Side-chain changes in a minibinder designed against ribosomal protein uL10

The starting design was a 64-residue minibinder whose two helices lay along a helical stretch near the C terminus of its target, large ribosomal subunit protein uL10 from Candidatus Curtissbacteria. All structures and effects on binding described here were computed from a model's assessment of the interface, and none was measured.

Target sequence: MDKPKKTNLELKKEKVLEIAKKVEKAKTIVFANYHGLSASQISELREKVKEGGGELIVAKNTLISRAMSINHLPVTTNQLAGPTATLLAYEDEIAPIKKAADSAKNLDFPKFKFGFFGRDFLDMEAVENLAKILPKEVLQAKVVGSLSSPIYGIVGVLSANIRNLISVLDQKAKAN

Starting binder sequence: SERERKELQRMLSSMQEQQAELSRALDAFRRNNPDPELERKAESMLQVVAVVIAELERQIEENQ

On the binder's first helix, L8, M11, M15, L22, L26 and F29 followed a largely hydrophobic strip of the target, running from Y152 through V155 and I162 to L169. Binder Q18 formed a hydrogen bond to target S159. The second helix ran back alongside, placing M45, V48, V49, V52 and L56 against the same helical stretch and also reaching target residues between F117 and N129. Each round changed the best design so far, and all changes were in the binder.

Round 1 tested S1G/E7R, at two positions that had no steady contact with the target. The pair was expected to make little difference and was not kept. R7 lay against target Y152, and binder E4 gained a hydrogen bond to that tyrosine, but these peripheral contacts apparently added little.

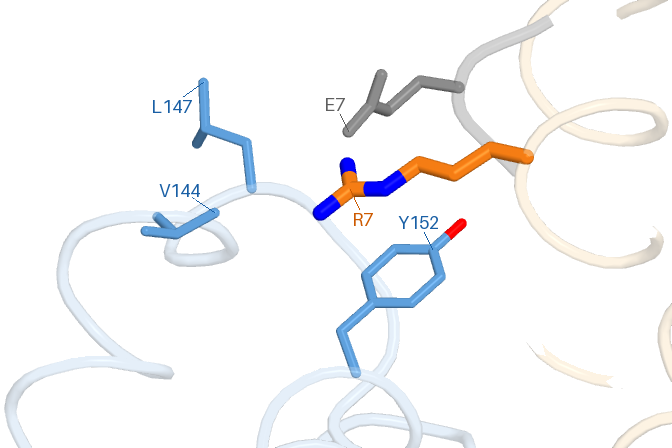
E7R near target V144, L147 and Y152, with the old side chain in gray, the new one in orange and target residues in blue. Throughout, dashed lines are the polar contacts of just the one model drawn; a bond that most other predictions lack is treated as absent in the text.

In round 2, L56H/R58W replaced a leucine resting on target I151 and V155 and an arginine that grazed target F117. This was expected to hurt binding severely, and the binder could no longer be placed reliably. A polar histidine may have suited the hydrophobic patch poorly, although the bulky tryptophan could also have contributed.

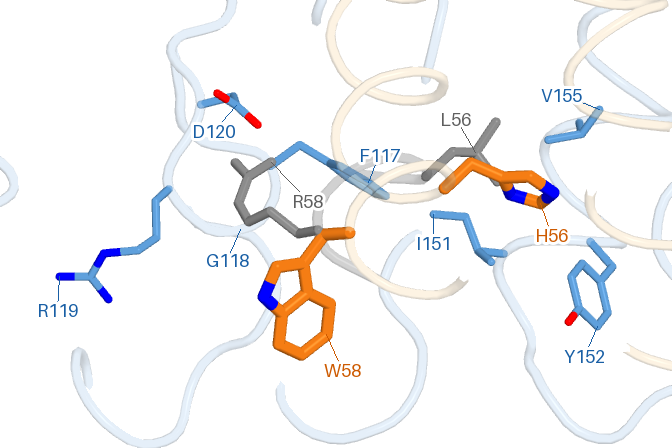
L56H/R58W with target F117, D120, I151 and V155.

Round 3 combined E21L/L26G on the first helix, where E21 had brushed target I166 and L26 had contacted target L169. The changes were expected to hurt. No dependable pose emerged, but glycine both removes a hydrophobic side chain and tends to destabilize helices, which offered one possible explanation.

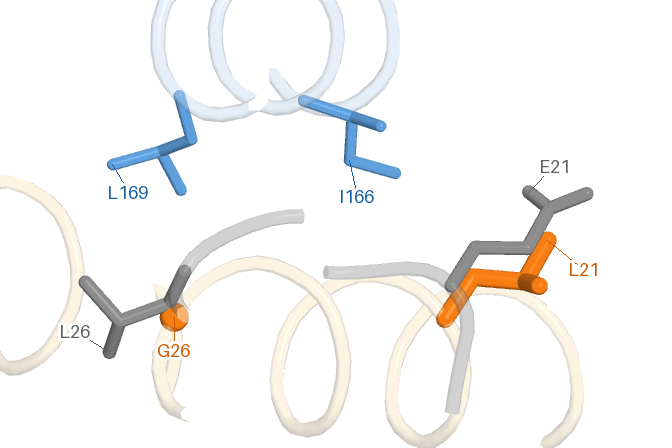
E21L/L26G beside target I166 and L169.

Round 4 introduced E21W/A54K at two marginal contacts, with target I166 and D120 respectively. The combination was expected to hurt binding, and the binder's position became uncertain. Larger side chains may have crowded the rim of the interface, though the faint original contacts did not explain the result.

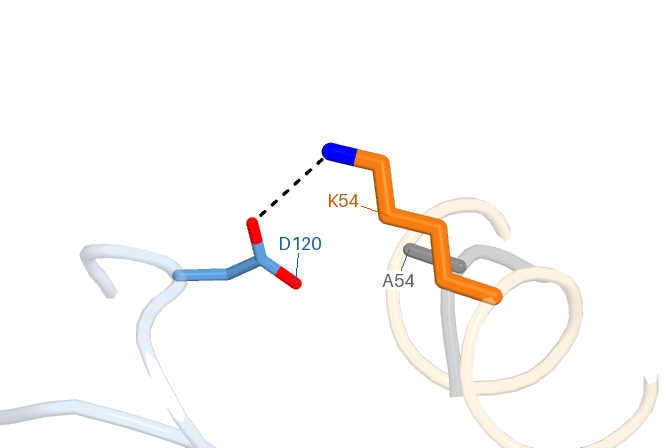
A54K next to target D120.

In round 5, L22V/A28L altered a leucine nestled among target I162, L165 and I166 and an alanine that only just reached target A173. Predicted binding suffered, and no trustworthy complex was obtained. Valine is shorter than leucine and less suited to a helix, so it may have left the patch underfilled, but its effect was not separated from that of A28L.

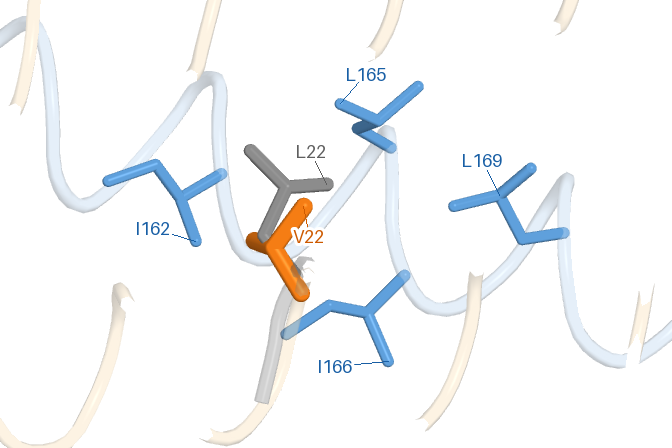
L22V among target I162, L165, I166 and L169.

Round 6 made L22M/M45F, changing residues that converged on target I162 and L165 from different binder helices. Together they were expected to hurt, leaving the binding mode unresolved. Both replacements were hydrophobic, which suggested that side-chain shape mattered here as well as chemistry.

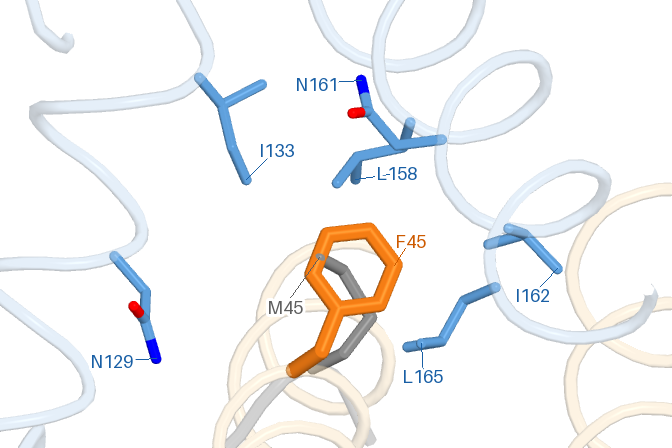
M45F with target N129, L158, N161, I162 and L165.

The changes in round 7 were Q47H/V52F. Q47 had hydrogen-bonded to the backbone of target F121 and touched A126, while V52 had sat against target L158. The pair was expected to hurt binding. Without a reliable pose, crowding by the phenylalanine and loss of the glutamine's hydrogen bond both remained possible causes.

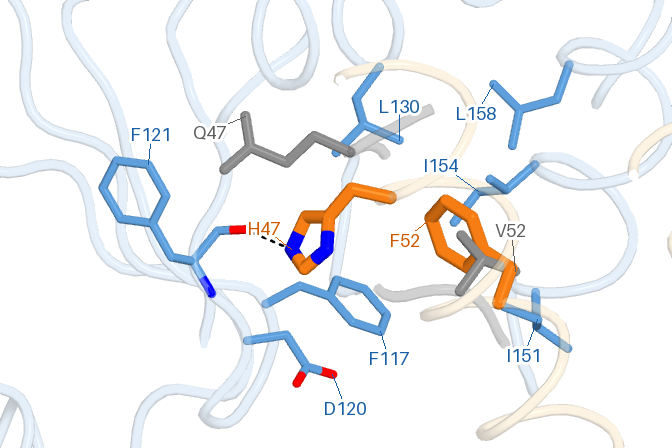
Q47H/V52F near target F117, F121, L130, I154 and L158.

Round 8 examined M15R/L56F, on either side of target V155. M15 had also contacted target S159, and L56 target I151. These changes were expected to hurt, and the model did not settle on a placement. Either a charge on the hydrophobic strip or a rigid ring in the leucine's space could have been responsible.

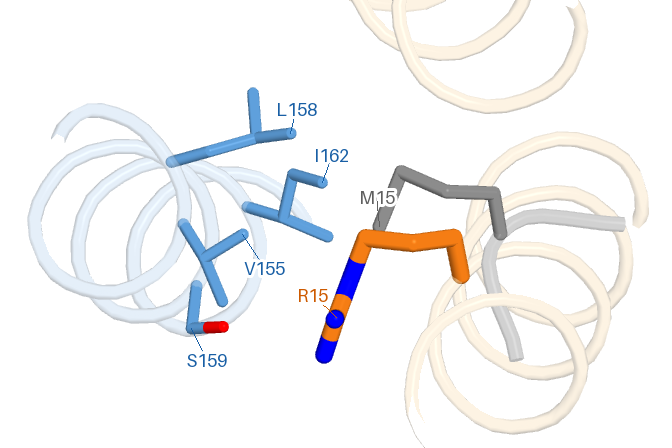
M15R facing target V155, L158, S159 and I162.

Round 9 tested L56I alone, again at the contact with target I151 and V155. It was expected neither to help nor to hurt, and was set aside. I56 retained only the I151 contact, while binder A42 gained one with target L169. The position appeared to tolerate another aliphatic residue of the same size.

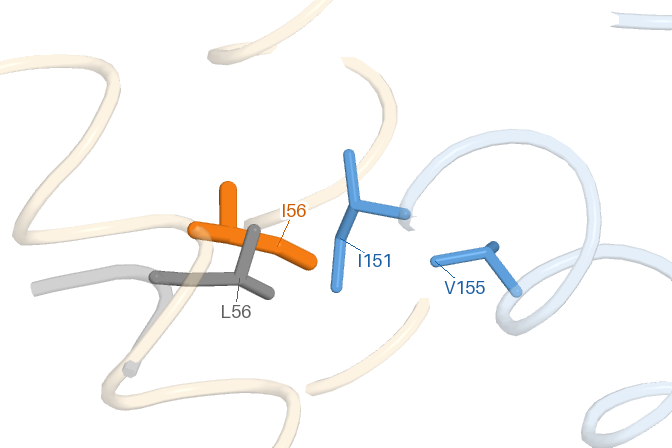
L56I beside target I151 and V155.

In round 10, V51I enlarged a valine that had touched target F117, D120 and L122. Predicted binding stayed about level, so the valine remained. I51 merely grazed target V143, and binder L22, S44 and E55 lost contacts with target I162, E125 and F117 respectively. This suggested a shifted pose, but did not explain the unchanged outcome.

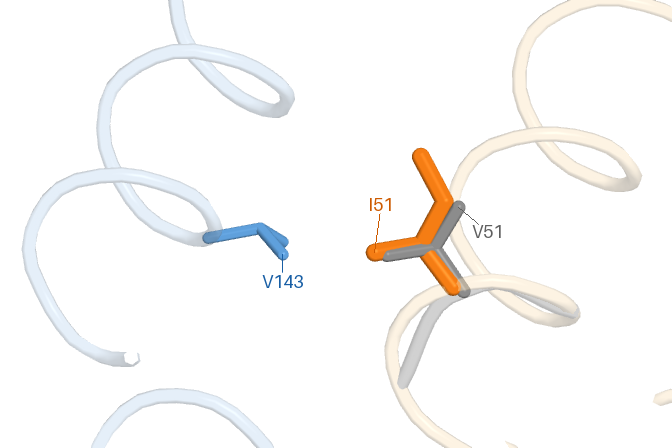
V51I near target V143, with the old binder overlaid on the new pose.

Round 11 returned to the light contacts with target I166 and D120 through E21R/A54G. No appreciable effect was expected, and the starting design was still the best design so far. R21 brushed I166 much as the glutamate had, and G54 made no steady contact. Neither original side chain seemed essential.

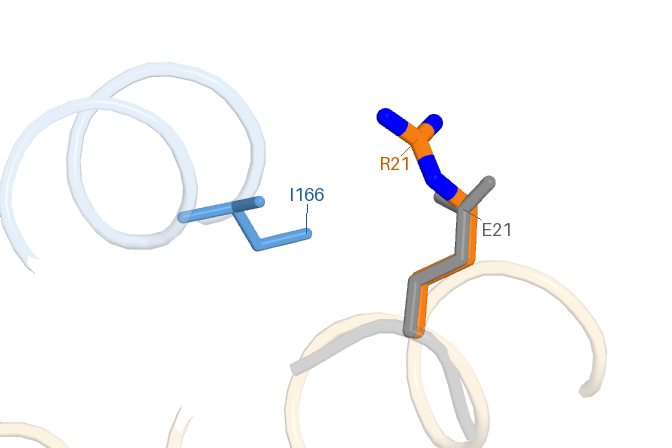
E21R next to target I166.

In round 12, N32M/M45R replaced an asparagine lying against target A173 and a methionine covering target I162 and L165. The result was expected to hurt binding and gave no reliable structure. Burying an arginine against aliphatic side chains was a plausible cost, although N32M was not tested separately.

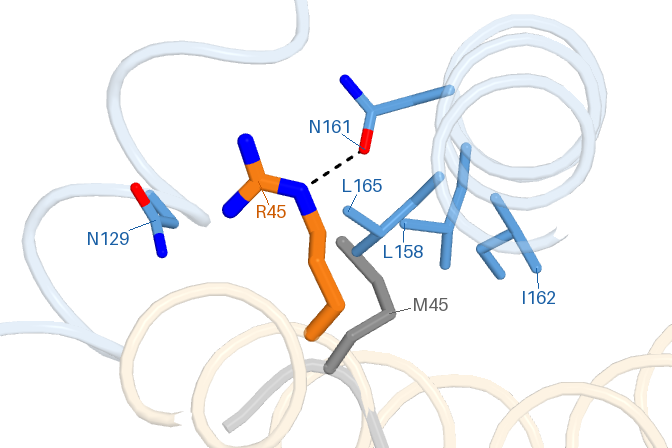
M45R among target N129, L158, N161, I162 and L165.

Round 13 made the single change E55H, where the glutamate had rested on target F117 and I151. It was expected to help greatly and was carried forward. H55 hydrogen-bonded to target E93 and contacted I94 and I151. Binder S44 gained a hydrogen bond to target D123, while Q47 lost its bond to the target F121 backbone. Removing a negative charge from a hydrophobic site near an acidic loop probably accounted for part of the gain.

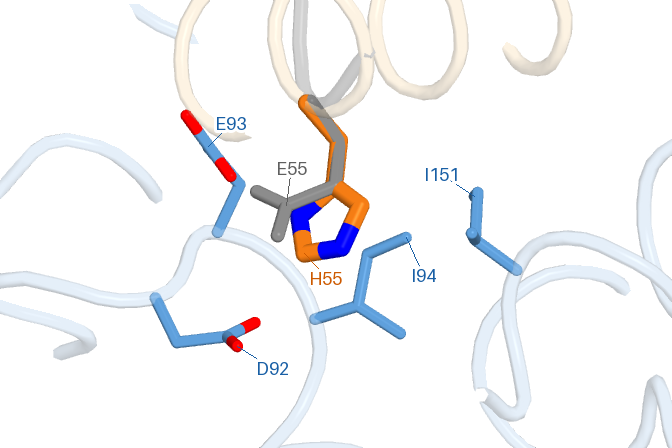
E55H with target D92, E93, I94 and I151, the old binder being overlaid on the new pose.

Round 14 added A28D to the H55 design, at an alanine in slight contact with target A173. The change was expected to hurt and was dropped. D28 still only skimmed A173, but binder M11 lost contact with target I151, and H55 with target I94. Aspartate's low helix propensity may have disturbed how the binder sat.

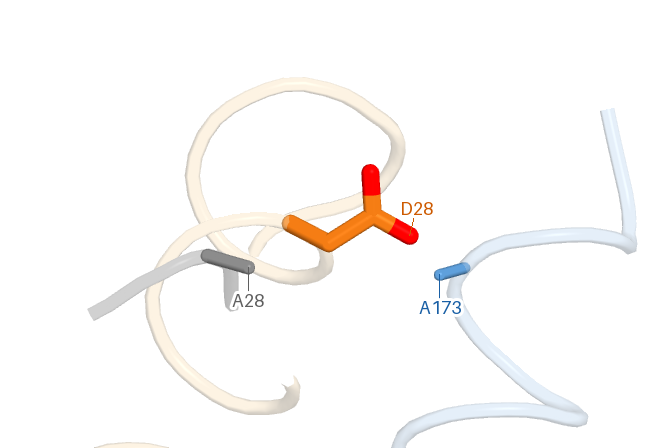
A28D beside target A173.

Round 15 tried E7R/Q18E. By then E7 touched target Y152, while Q18 hydrogen-bonded to target S159 and lay against I162. The pair was expected to leave binding much as it was, and was not adopted. Those contacts persisted and E18 added a salt bridge to target R163, whose benefit may have been offset by the cost of partly burying a charge.

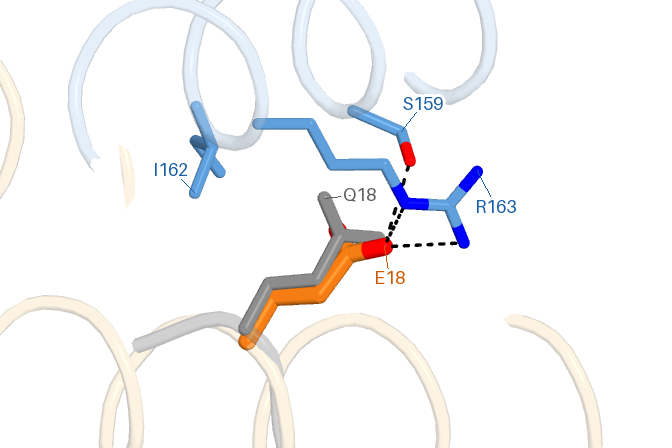
Q18E with target S159, I162 and R163.

In round 16, F29V/S44T changed a phenylalanine that lay on target L169 and K172 and a serine that hydrogen-bonded to target D123 and the A126 backbone. Expected to help, both changes joined H55 in the best design so far. V29 touched target L169, K172 and A173, and nearby binder D35 now reached K172. T44 kept the bond to D123 and fitted against D123, E125 and A126. The smaller valine may have let the turn between the binder's helices approach more closely, and the threonine methyl may have improved packing, but neither was isolated.

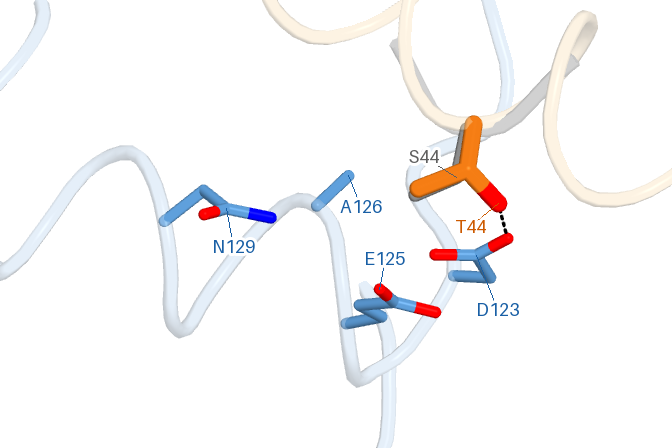
S44T near target D123, E125, A126 and N129.

Round 17 combined E7R/H55M. In this background E7 only grazed target S149, whereas H55 hydrogen-bonded to target E93 and touched I94. The combination was expected to help, and both changes were retained. M55 gave up the hydrogen bond but lay across target E93, I94 and I151, while binder R7 and E4 engaged target Y152. The earlier neutral pairs containing E7R hinted that methionine's hydrophobic reach mattered, although H55M was never tested alone.

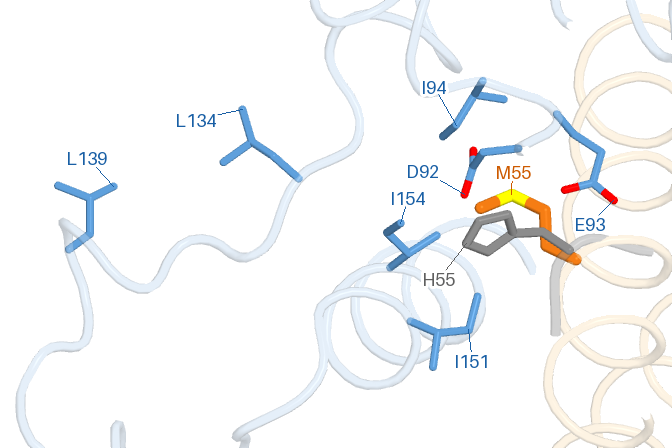
H55M among target E93, I94, L134, L139, I151 and I154.

Round 18 introduced V29W/N32Y, where V29 had contacted target L169, K172 and A173, and N32 had touched A173. This was expected to hurt considerably and was discarded. W29 kept L169 and K172 but lost A173, and Y32 made only glancing contact with target N176. Binder N33 and D35 no longer packed against K172, and L22 lost target L165, suggesting that one or both aromatic rings pushed this end of the binder away.

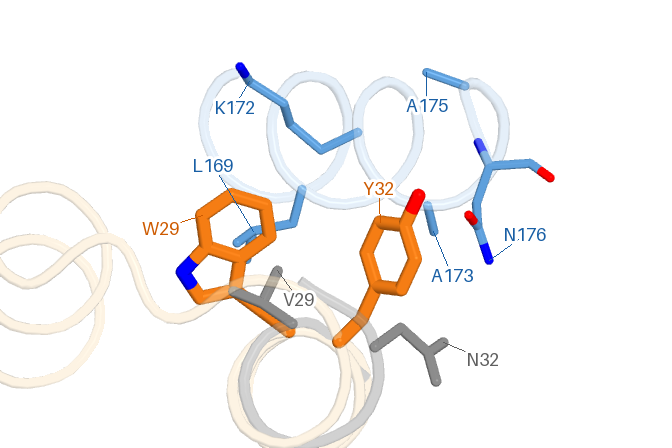
V29W/N32Y with target L169, K172, A173 and N176.

Round 19 tested Q18E by itself, at the glutamine contacting target S159 and I162. It was expected to have little effect, so Q18 stayed. E18 preserved the hydrogen bond to S159 and again formed a salt bridge with target R163. As in round 15, the added charge pair seemed to bring no net benefit.

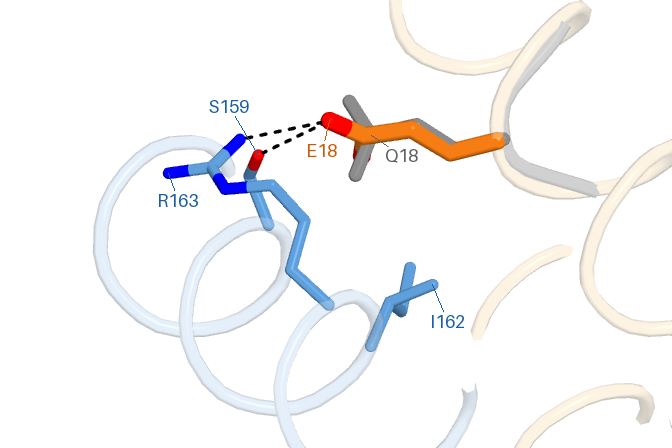
Q18E alongside target S159, I162 and R163.

The best design overall came from round 17 and carried E7R/F29V/S44T/E55M relative to the start. Its interface was modelled with confidence, and its predicted binding was far better than that of the starting design.

Final binder sequence: SERERKRLQRMLSSMQEQQAELSRALDAVRRNNPDPELERKAETMLQVVAVVIAMLERQIEENQ

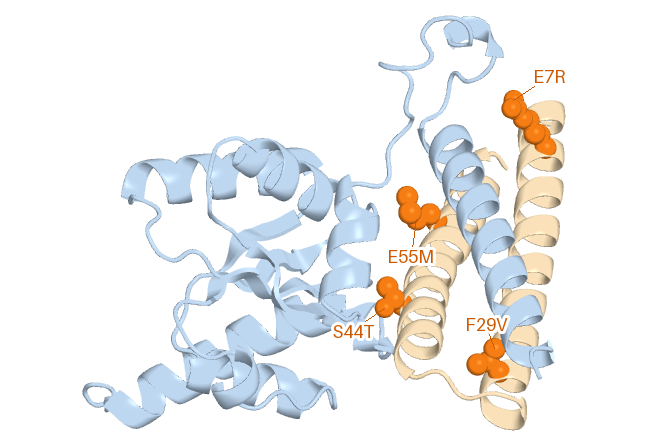
The final complex, with the target in pale blue, the binder in pale orange and side chains that differ from the start as orange spheres.

Taken together, the predictions favored a binder that covered the target strip from I151 to L169 with closely fitting hydrophobic side chains, namely M11, M15 and L22 on the first helix and M45, V48, V49, V52 and leucine or isoleucine at 56 on the second. The clearest preference was at binder position 55, facing target E93, I94 and I151, where histidine was strongly favored over glutamate and methionine, together with R7, did better still. Valine at 29 and threonine at 44 were favored as a pair. Polar contacts bordered this core, with glutamine or glutamate at 18 bonding to target S159, T44 to target D123, and N33 and D35 engaging target K172.

The predictions disfavored aspartate at binder position 28. They also went against designs with arginine at 15 or 45, valine or methionine at 22, glycine at 26, or aromatic rings at 45, 52, 56 or jointly at 29 and 32, although all of these came from paired changes. An extra salt bridge or peripheral contact did not by itself ensure better predicted binding.